User: What surface does this antibody Fv cover on its target, a carrier domain-containing protein from Bacteroidota?

Target: MERKEIMAELEKIFAEALQEEQVTLTDETTAADVEGWDSVSNMIIISEVEKHFGLKLKLREIIRMKNVGALCDLIVEKTNK

Starting Fv: VH: QVQLVQSGAEVKKPGASVKVSCKASGYTFTSHRIHWVRQAPGQGLEWMGYINPNNGSTSYHQNFKDRVTMTRDTSISTAYMELSRLRSDDTAVYYCARLRIKLSPDPNPGIWGQGTTVTVSS VL: DIVMSQSPSSLSASVGDRVTITCKSSQSLHYKFINLDILAWYQQKPGKSPKLLIYWASTRASGVPDRFSGSGSGTDFTLTISSLQPEDFATYYCQQYKRPYTFGQGTKLEIK

The predicted pose of the binder on its target:
Amino acid sequence: MERKEIMAELEKIFAEALQEEQVTLTDETTAADVEGWDSVSNMIIISEVEKHFGLKLKLREIIRMKNVGALCDLIVEKTNK
Amino acid sequence: QVQLVQSGAEVKKPGASVKVSCKASGYTFTSHRIHWVRQAPGQGLEWMGYINPNNGSTSYHQNFKDRVTMTRDTSISTAYMELSRLRSDDTAVYYCARLRIKLSPDPNPGIWGQGTTVTVSS
Amino acid sequence: DIVMSQSPSSLSASVGDRVTITCKSSQSLHYKFINLDILAWYQQKPGKSPKLLIYWASTRASGVPDRFSGSGSGTDFTLTISSLQPEDFATYYCQQYKRPYTFGQGTKLEIK
Repeated sequence: MERKEIMAELEKIFAEALQEEQVTLTDETTAADVEGWDSVSNMIIISEVEKHFGLKLKLREIIRMKNVGALCDLIVEKTNK
Repeated sequence: QVQLVQSGAEVKKPGASVKVSCKASGYTFTSHRIHWVRQAPGQGLEWMGYINPNNGSTSYHQNFKDRVTMTRDTSISTAYMELSRLRSDDTAVYYCARLRIKLSPDPNPGIWGQGTTVTVSS
Repeated sequence: DIVMSQSPSSLSASVGDRVTITCKSSQSLHYKFINLDILAWYQQKPGKSPKLLIYWASTRASGVPDRFSGSGSGTDFTLTISSLQPEDFATYYCQQYKRPYTFGQGTKLEIK
């Protein structure tokens, strides 16, 4: 799956988890940039990412993610490339 | 205490502009969007849009998109709503509010400013 | 826009009555990830800012009396006041907080 396609799917997942009609994400996007992205919604987002992409994120990987770009990098890595 | 305190009443002529301020206190100003809602005399609540104070991005309702400008000054924790080309039917009370309901526990959901009366008359 | 339609537009009732106000949305307000409905109820007294009563369709805000309850899901929602008090004279609004935010047209409740 291409990185741009992954980002588009993340935007859909974030929108649903954050009760938004639409969310625009960039590699630099952090929790401070997105209203409603907190520890609770982050857990929901991570769970939906795991289900959607058929992957599992380790706690260490989740804690180390600084921004959406890091999450996207992990998805690329874990979906076989 | 979480508060939103608005600027005082305004009287304007048709064609003018009005700029209403909304000063936030008691929380991290950049953590919540500031919404603007107006209420004409004897009428219901009309959502106008919001600003994200963190980055200044805005979302305007279609009815106001070409006349409204929402800005903020993070150094004084203040949001602004400016409405241009005023008409008599813009006479209303204008509210700023935090309307977002969080999933995490929130002791202060649904905080509104006191309202700013704007009267537009010839 | 998600259109929020309230019924009735106004009503009169006596102290102690059970009152119901309905709100219908033009689209589902259910968010599957959280299994919650993004619907709030506000009370507004003359000359005052709106006050949040209910959010997530059925969760009472802090300090709101037990006589206020919310119910419904999807597109159909109800605010109930189980035993009307004199201080409940107000206009009530439903509101959805999916974007763009919209309010119902209001229901004016008169006590008598």

Model: It covers an acidic patch of helices and loops. All structures and binding outcomes here are computed predictions, not experimental measurements. H: and L: mark the heavy and light chains, target residues have no prefix, and numbering is sequential along each chain.

H:R33 forms salt bridges with E20 and E35, and H:R100 with E20. The first light-chain loop lies across E16, A17 and Q19. Each mutant is built on and compared with the reference, the best design so far.

User: What does L:Y31->Q do?

Model: It is predicted to diminish binding. The tyrosine rests against E16 and Q19, and glutamine may be a poor substitute for its broad ring. The mutant cannot be placed reliably, so its contacts are unknown.

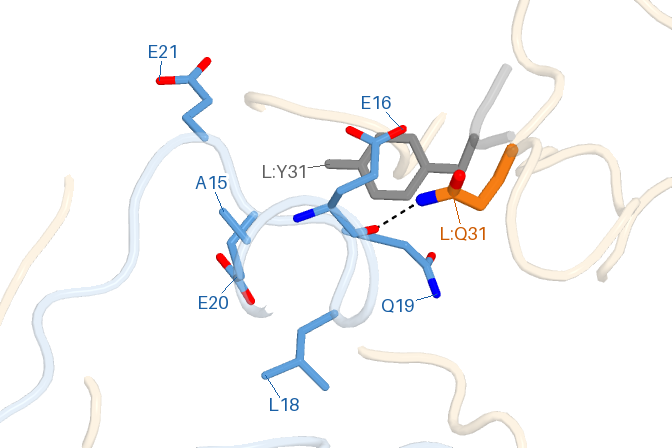
L:Y31->Q near E16 and Q19, with the old side chain gray, the new one orange and target residues blue. These views use one predicted model apiece and draw its polar contacts as dashes; a bond that most other predictions lack is treated as absent in the text.

User: What about H:S104->Y, L:Y31->R and L:K32->G together?

Model: Predicted binding is far weaker. In the reference, H:S104 hydrogen-bonds to D38, L:Y31 lies against E16 and Q19, and the backbone of L:K32 bonds to E16. The mutant has no trustworthy bound structure, and no single substitution can be blamed.

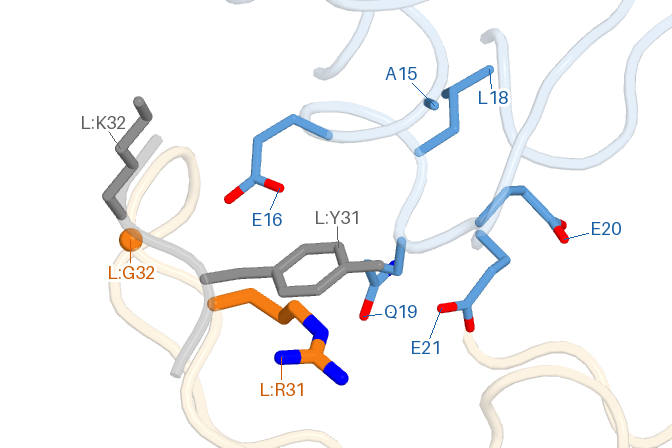
L:Y31->R and L:K32->G beside E16, Q19 and E20.

User: And H:R33->K, H:N52->Y and H:S57->D?

Model: This mutant is a far better predicted binder and becomes the reference. Where H:N52 only grazes D33, tyrosine lies against D33 and E35 and hydrogen-bonds to the backbone of D33, V34 and E35. H:K33 keeps the E20 salt bridge but not the one to E35, and position H:57 makes no lasting contact either way. Elsewhere, L:Y31 gains a bond to the A17 backbone, while H:N54 loses its bond to A32. The new tyrosine looks influential, but this mutant alone cannot assign credit.

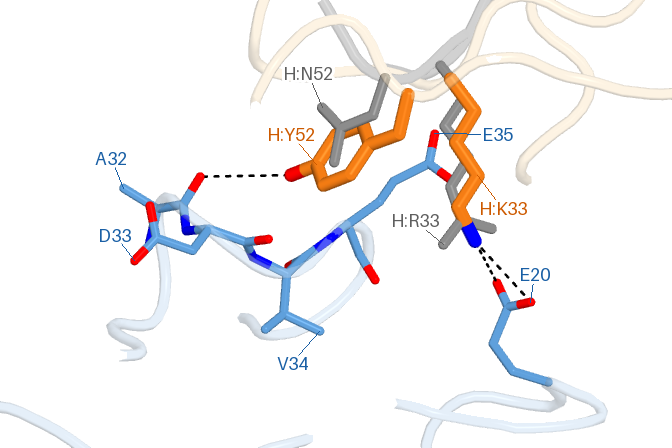
H:R33->K and H:N52->Y with E20, D33, V34 and E35.

User: How does H:Y52->R fare?

Model: It scores below the reference. Arginine forms a salt bridge with E20 but gives up the contacts along D33 to E35. Fitting that loop apparently matters more than adding a complementary charge.

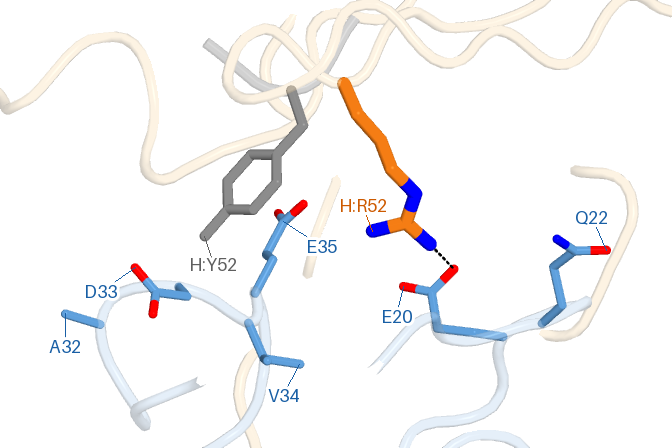
H:Y52->R with E20 and the stretch from A32 to E35.

User: What if only that position reverts, with H:Y52->N?

Model: The mutant is predicted to bind worse. Asparagine merely brushes D33, without the tyrosine's packing or backbone bonds. This isolates H:Y52 as a contributor to the earlier gain.

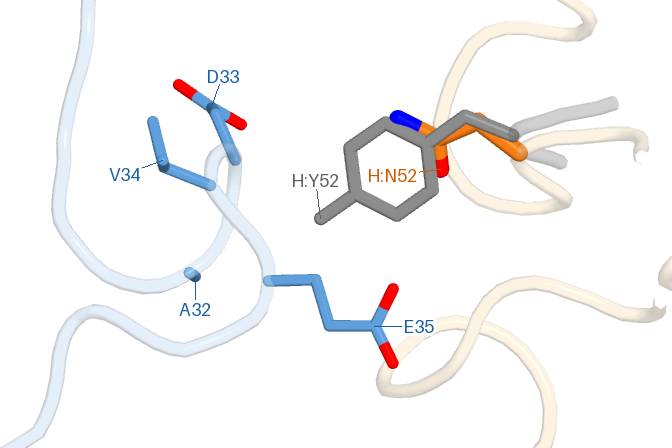
H:Y52->N beside D33, V34 and E35.

User: What happens with H:R100->E, H:S104->F and L:Y97->F?

Model: They are predicted to diminish binding greatly. In the reference, H:R100 pairs with E20 and bonds to the L18 backbone, H:S104 bonds to D38, and L:Y97 hardly reaches Q19. Glutamate near E20 and E35 plausibly causes repulsion, but the mutant's placement is uncertain and the other substitutions may also count.

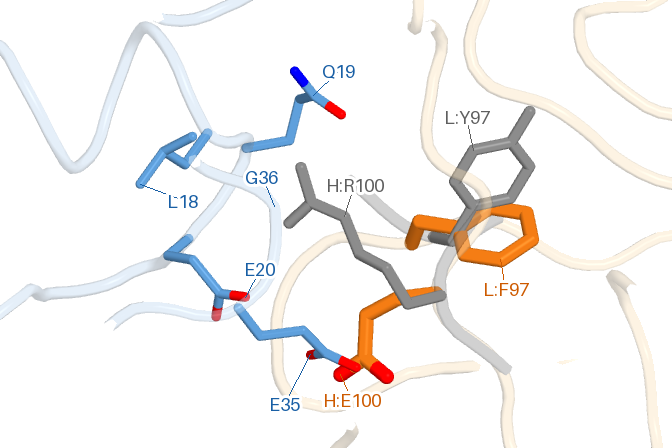
H:R100->E and L:Y97->F overlaid on the reference pose, near L18, Q19, E20 and E35.

User: How about H:N54->K?

Model: It is probably a poorer predicted binder. A hydrogen bond to D33 becomes a salt bridge with some packing, while L:R99 loses contact with E21. These contacts do not clearly explain a decline.

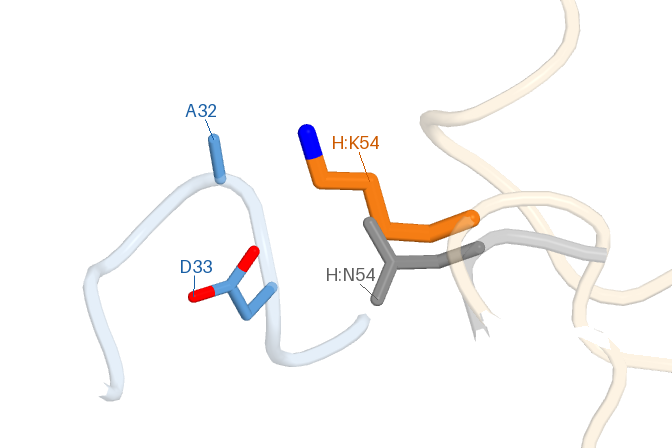
H:N54->K next to A32 and D33.

User: What does H:K33->E do?

Model: Predicted binding is weaker. The residue's backbone still bonds to E35, but the E20 salt bridge gives way to a negative charge near E20 and E35. H:Y52 also loses its backbone bonds, suggesting that repulsion disturbs the neighboring fit despite some new contacts elsewhere.

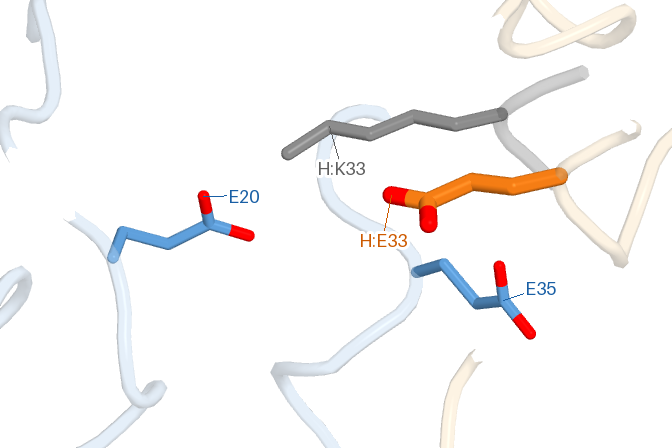
H:K33->E with E20 and E35.

User: And H:Y52->L?

Model: That mutant scores far below the reference. Leucine scarcely meets D33, and its side chain cannot hydrogen-bond to the loop. L:Y31 also loses its hold on A17, and L:F33 on I44. Hydrophobic bulk alone seems unable to replace a ring bearing a hydroxyl.

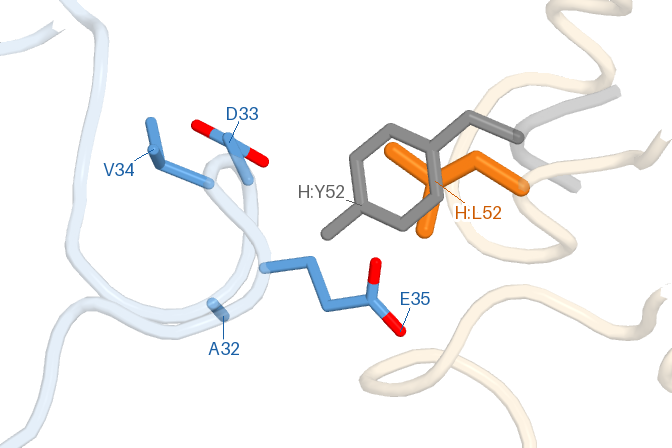
H:Y52->L beside D33, V34 and E35.

User: What about combining H:N54->K, L:Y31->E and L:F33->N?

Model: The combination is predicted to bind much worse. It replaces the asparagine that bonds to D33, along with the rings covering E16, A17, Q19, I44 and E48. Lost aromatic packing and an extra acid facing an acidic surface are plausible causes, but there is no dependable pose to check them against.

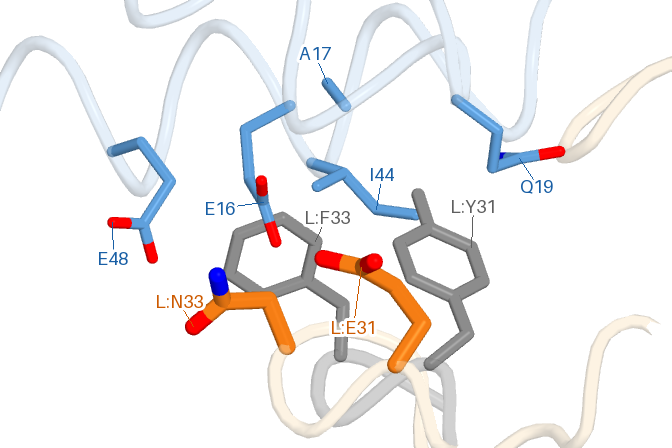
L:F33->N and L:Y31->E overlaid on the reference pose, near E16, A17, Q19, I44 and E48.

User: How does H:N54->R compare?

Model: It is a poorer predicted binder. Arginine lies against A32 and D33 and bonds to the A32 backbone, but the D33 hydrogen bond disappears, as does the bond from H:Y52 to V34. As with lysine, a long side chain may fit this spot less neatly than asparagine.

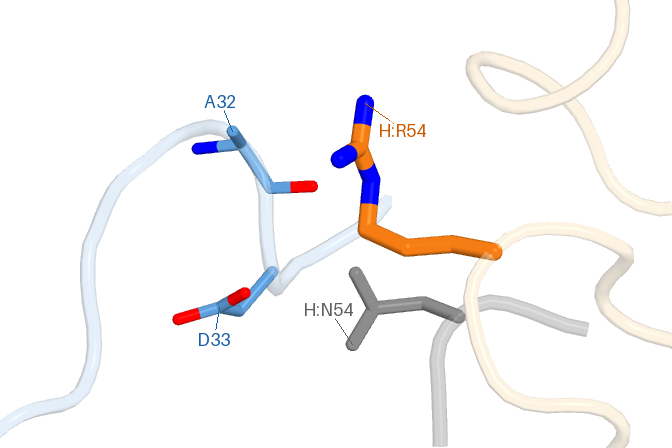
H:N54->R next to A32 and D33.

User: What comes of L:R99->T?

Model: Predicted binding is about the same, so the reference stays. Arginine leans on E21, whereas threonine hydrogen-bonds to E20 and the E21 backbone. Meanwhile H:Y52 loses its V34 bond and L:Y31 its A17 contacts, so gains and losses may cancel.

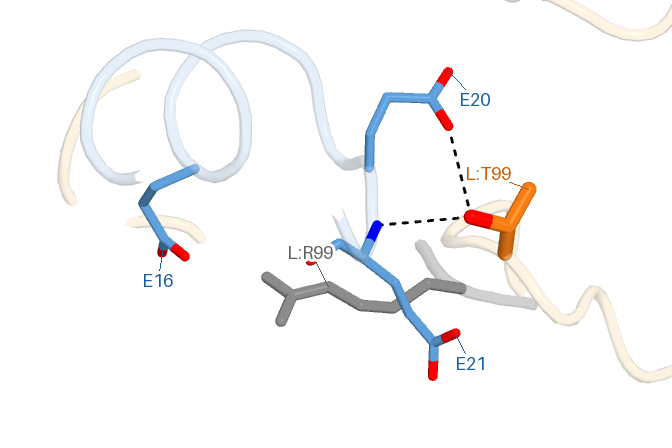
L:R99->T with E16, E20 and E21.

User: And L:I38->Q?

Model: It is predicted to boost binding, and this mutant becomes the reference. Both side chains sit against Q19, and L:R99 loses its E21 contact, so the contacts do not explain the gain. An amide may simply suit the polar Q19 better than a hydrocarbon does.

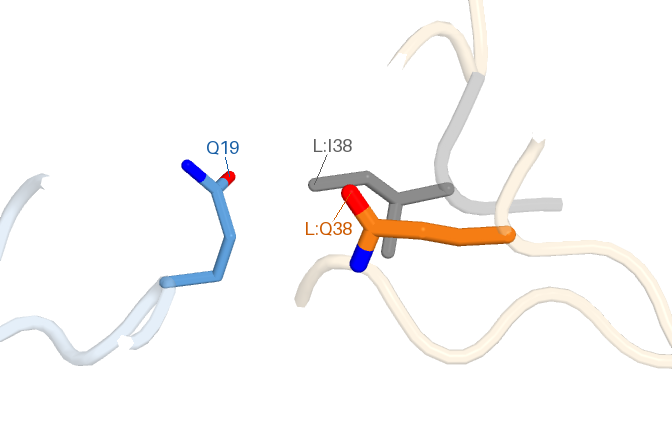
L:I38->Q beside Q19.

User: What do H:Y52->N, H:S104->E and L:H30->V do together?

Model: The mutant scores about level with the reference and is not carried forward. The H:Y52 contacts vanish, along with the bond from H:N54 to D33. Like the serine, H:E104 bonds to D38 through its backbone and to S39. It adds a bond to the S39 backbone, though its charge sits close to D38. Position L:30 has no persistent contact either way, and L:Q38 gains a bond to Q19. Since H:Y52->N alone weakens predicted binding in the earlier reference, something here may compensate, but its identity is unclear.

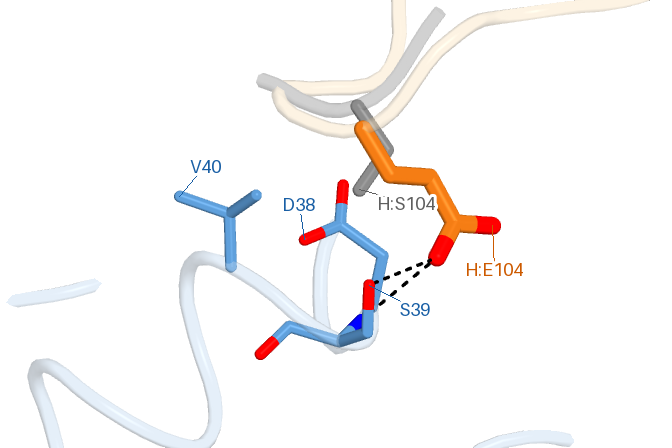
H:S104->E with D38, S39 and V40.

User: What about H:K33->R, H:Y52->N and L:Q38->I?

Model: Predicted binding is far weaker. Arginine makes the same contacts as H:K33, which in this reference pairs with both E20 and E35, and isoleucine still meets Q19. Asparagine, however, only skims D33, and H:S104 loses its S39 bond and D38 packing. The result agrees with the single substitutions at H:52 and L:38. Only H:S57->D separates this mutant from the start, so that substitution alone seems unable to sustain the gain.

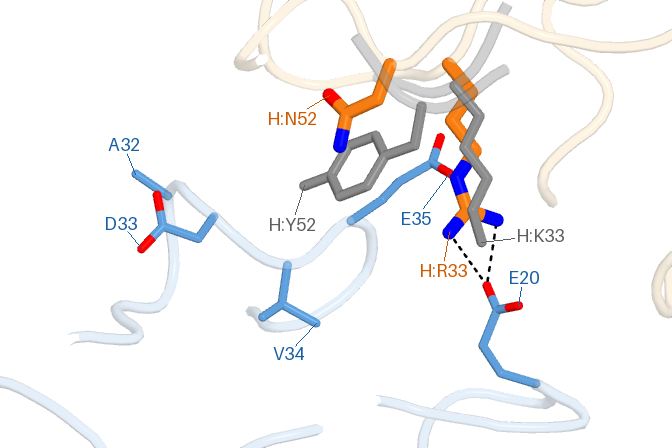
H:K33->R and H:Y52->N with E20, D33, V34 and E35.

User: How does H:K102->V fare?

Model: It is predicted to bind worse. Lysine makes only glancing contact with D38, as valine does with G36 and D38, so direct contacts explain little. Lysine may attract the acidic surface from a distance, or branched valine may alter the binder's loop.

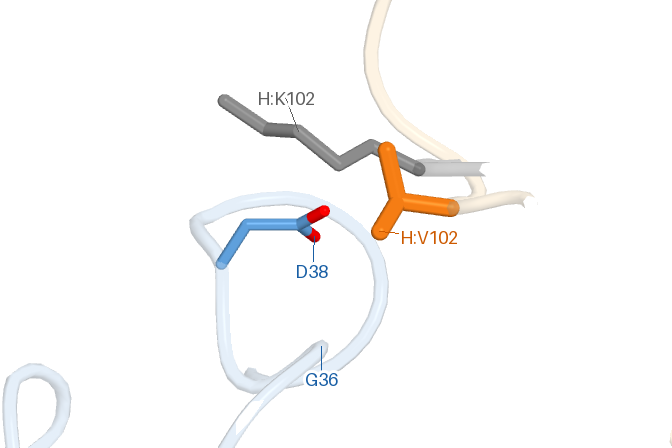
H:K102->V near G36 and D38.

User: Which design is best overall?

Model: The one carrying H:R33->K, H:N52->Y, H:S57->D and L:I38->Q. It is a far better predicted binder than the start, and its interface is modelled with moderate confidence.

Final Fv: VH: QVQLVQSGAEVKKPGASVKVSCKASGYTFTSHKIHWVRQAPGQGLEWMGYIYPNNGDTSYHQNFKDRVTMTRDTSISTAYMELSRLRSDDTAVYYCARLRIKLSPDPNPGIWGQGTTVTVSS VL: DIVMSQSPSSLSASVGDRVTITCKSSQSLHYKFINLDQLAWYQQKPGKSPKLLIYWASTRASGVPDRFSGSGSGTDFTLTISSLQPEDFATYYCQQYKRPYTFGQGTKLEIK

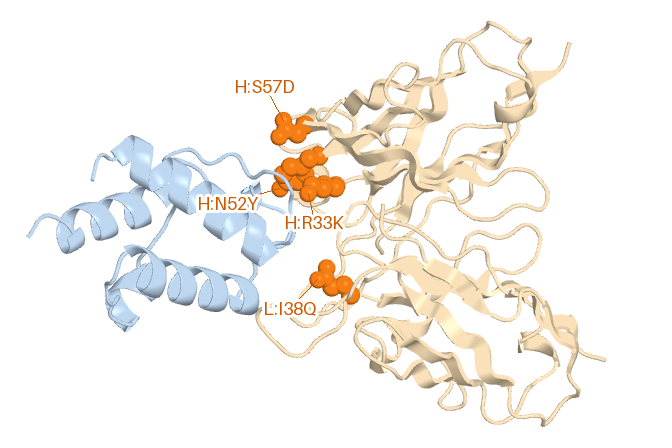
The whole final complex, with the target pale blue, the binder pale orange and side chains that differ from the start as orange spheres.

User: So what does this target want from a binder?

Model: The predictions favor positive side chains facing E20 and E35, supplied by H:K33 and H:R100, and lysine over valine at H:102. Along D33 to E35, they favor tyrosine at H:52, which combines packing with bonds to the target backbone, and a compact asparagine at H:54. H:L103 and H:S104 hold the stretch from D38 to S41, though neither is varied alone.

On the light chain, they favor polar glutamine at L:38 beside Q19 and tyrosine at L:31 over A17 and Q19. The ring of L:F33 covers the helices around A17 and I44, although its separate contribution is untested.

They argue against an acid at H:33, against leucine, arginine or asparagine as a lone replacement for H:Y52, and against stripping away the L:31 and L:33 rings. Even on this acidic surface, extra positive charge at H:52 or H:54 is not favored, probably because it displaces well-placed hydrogen bonds.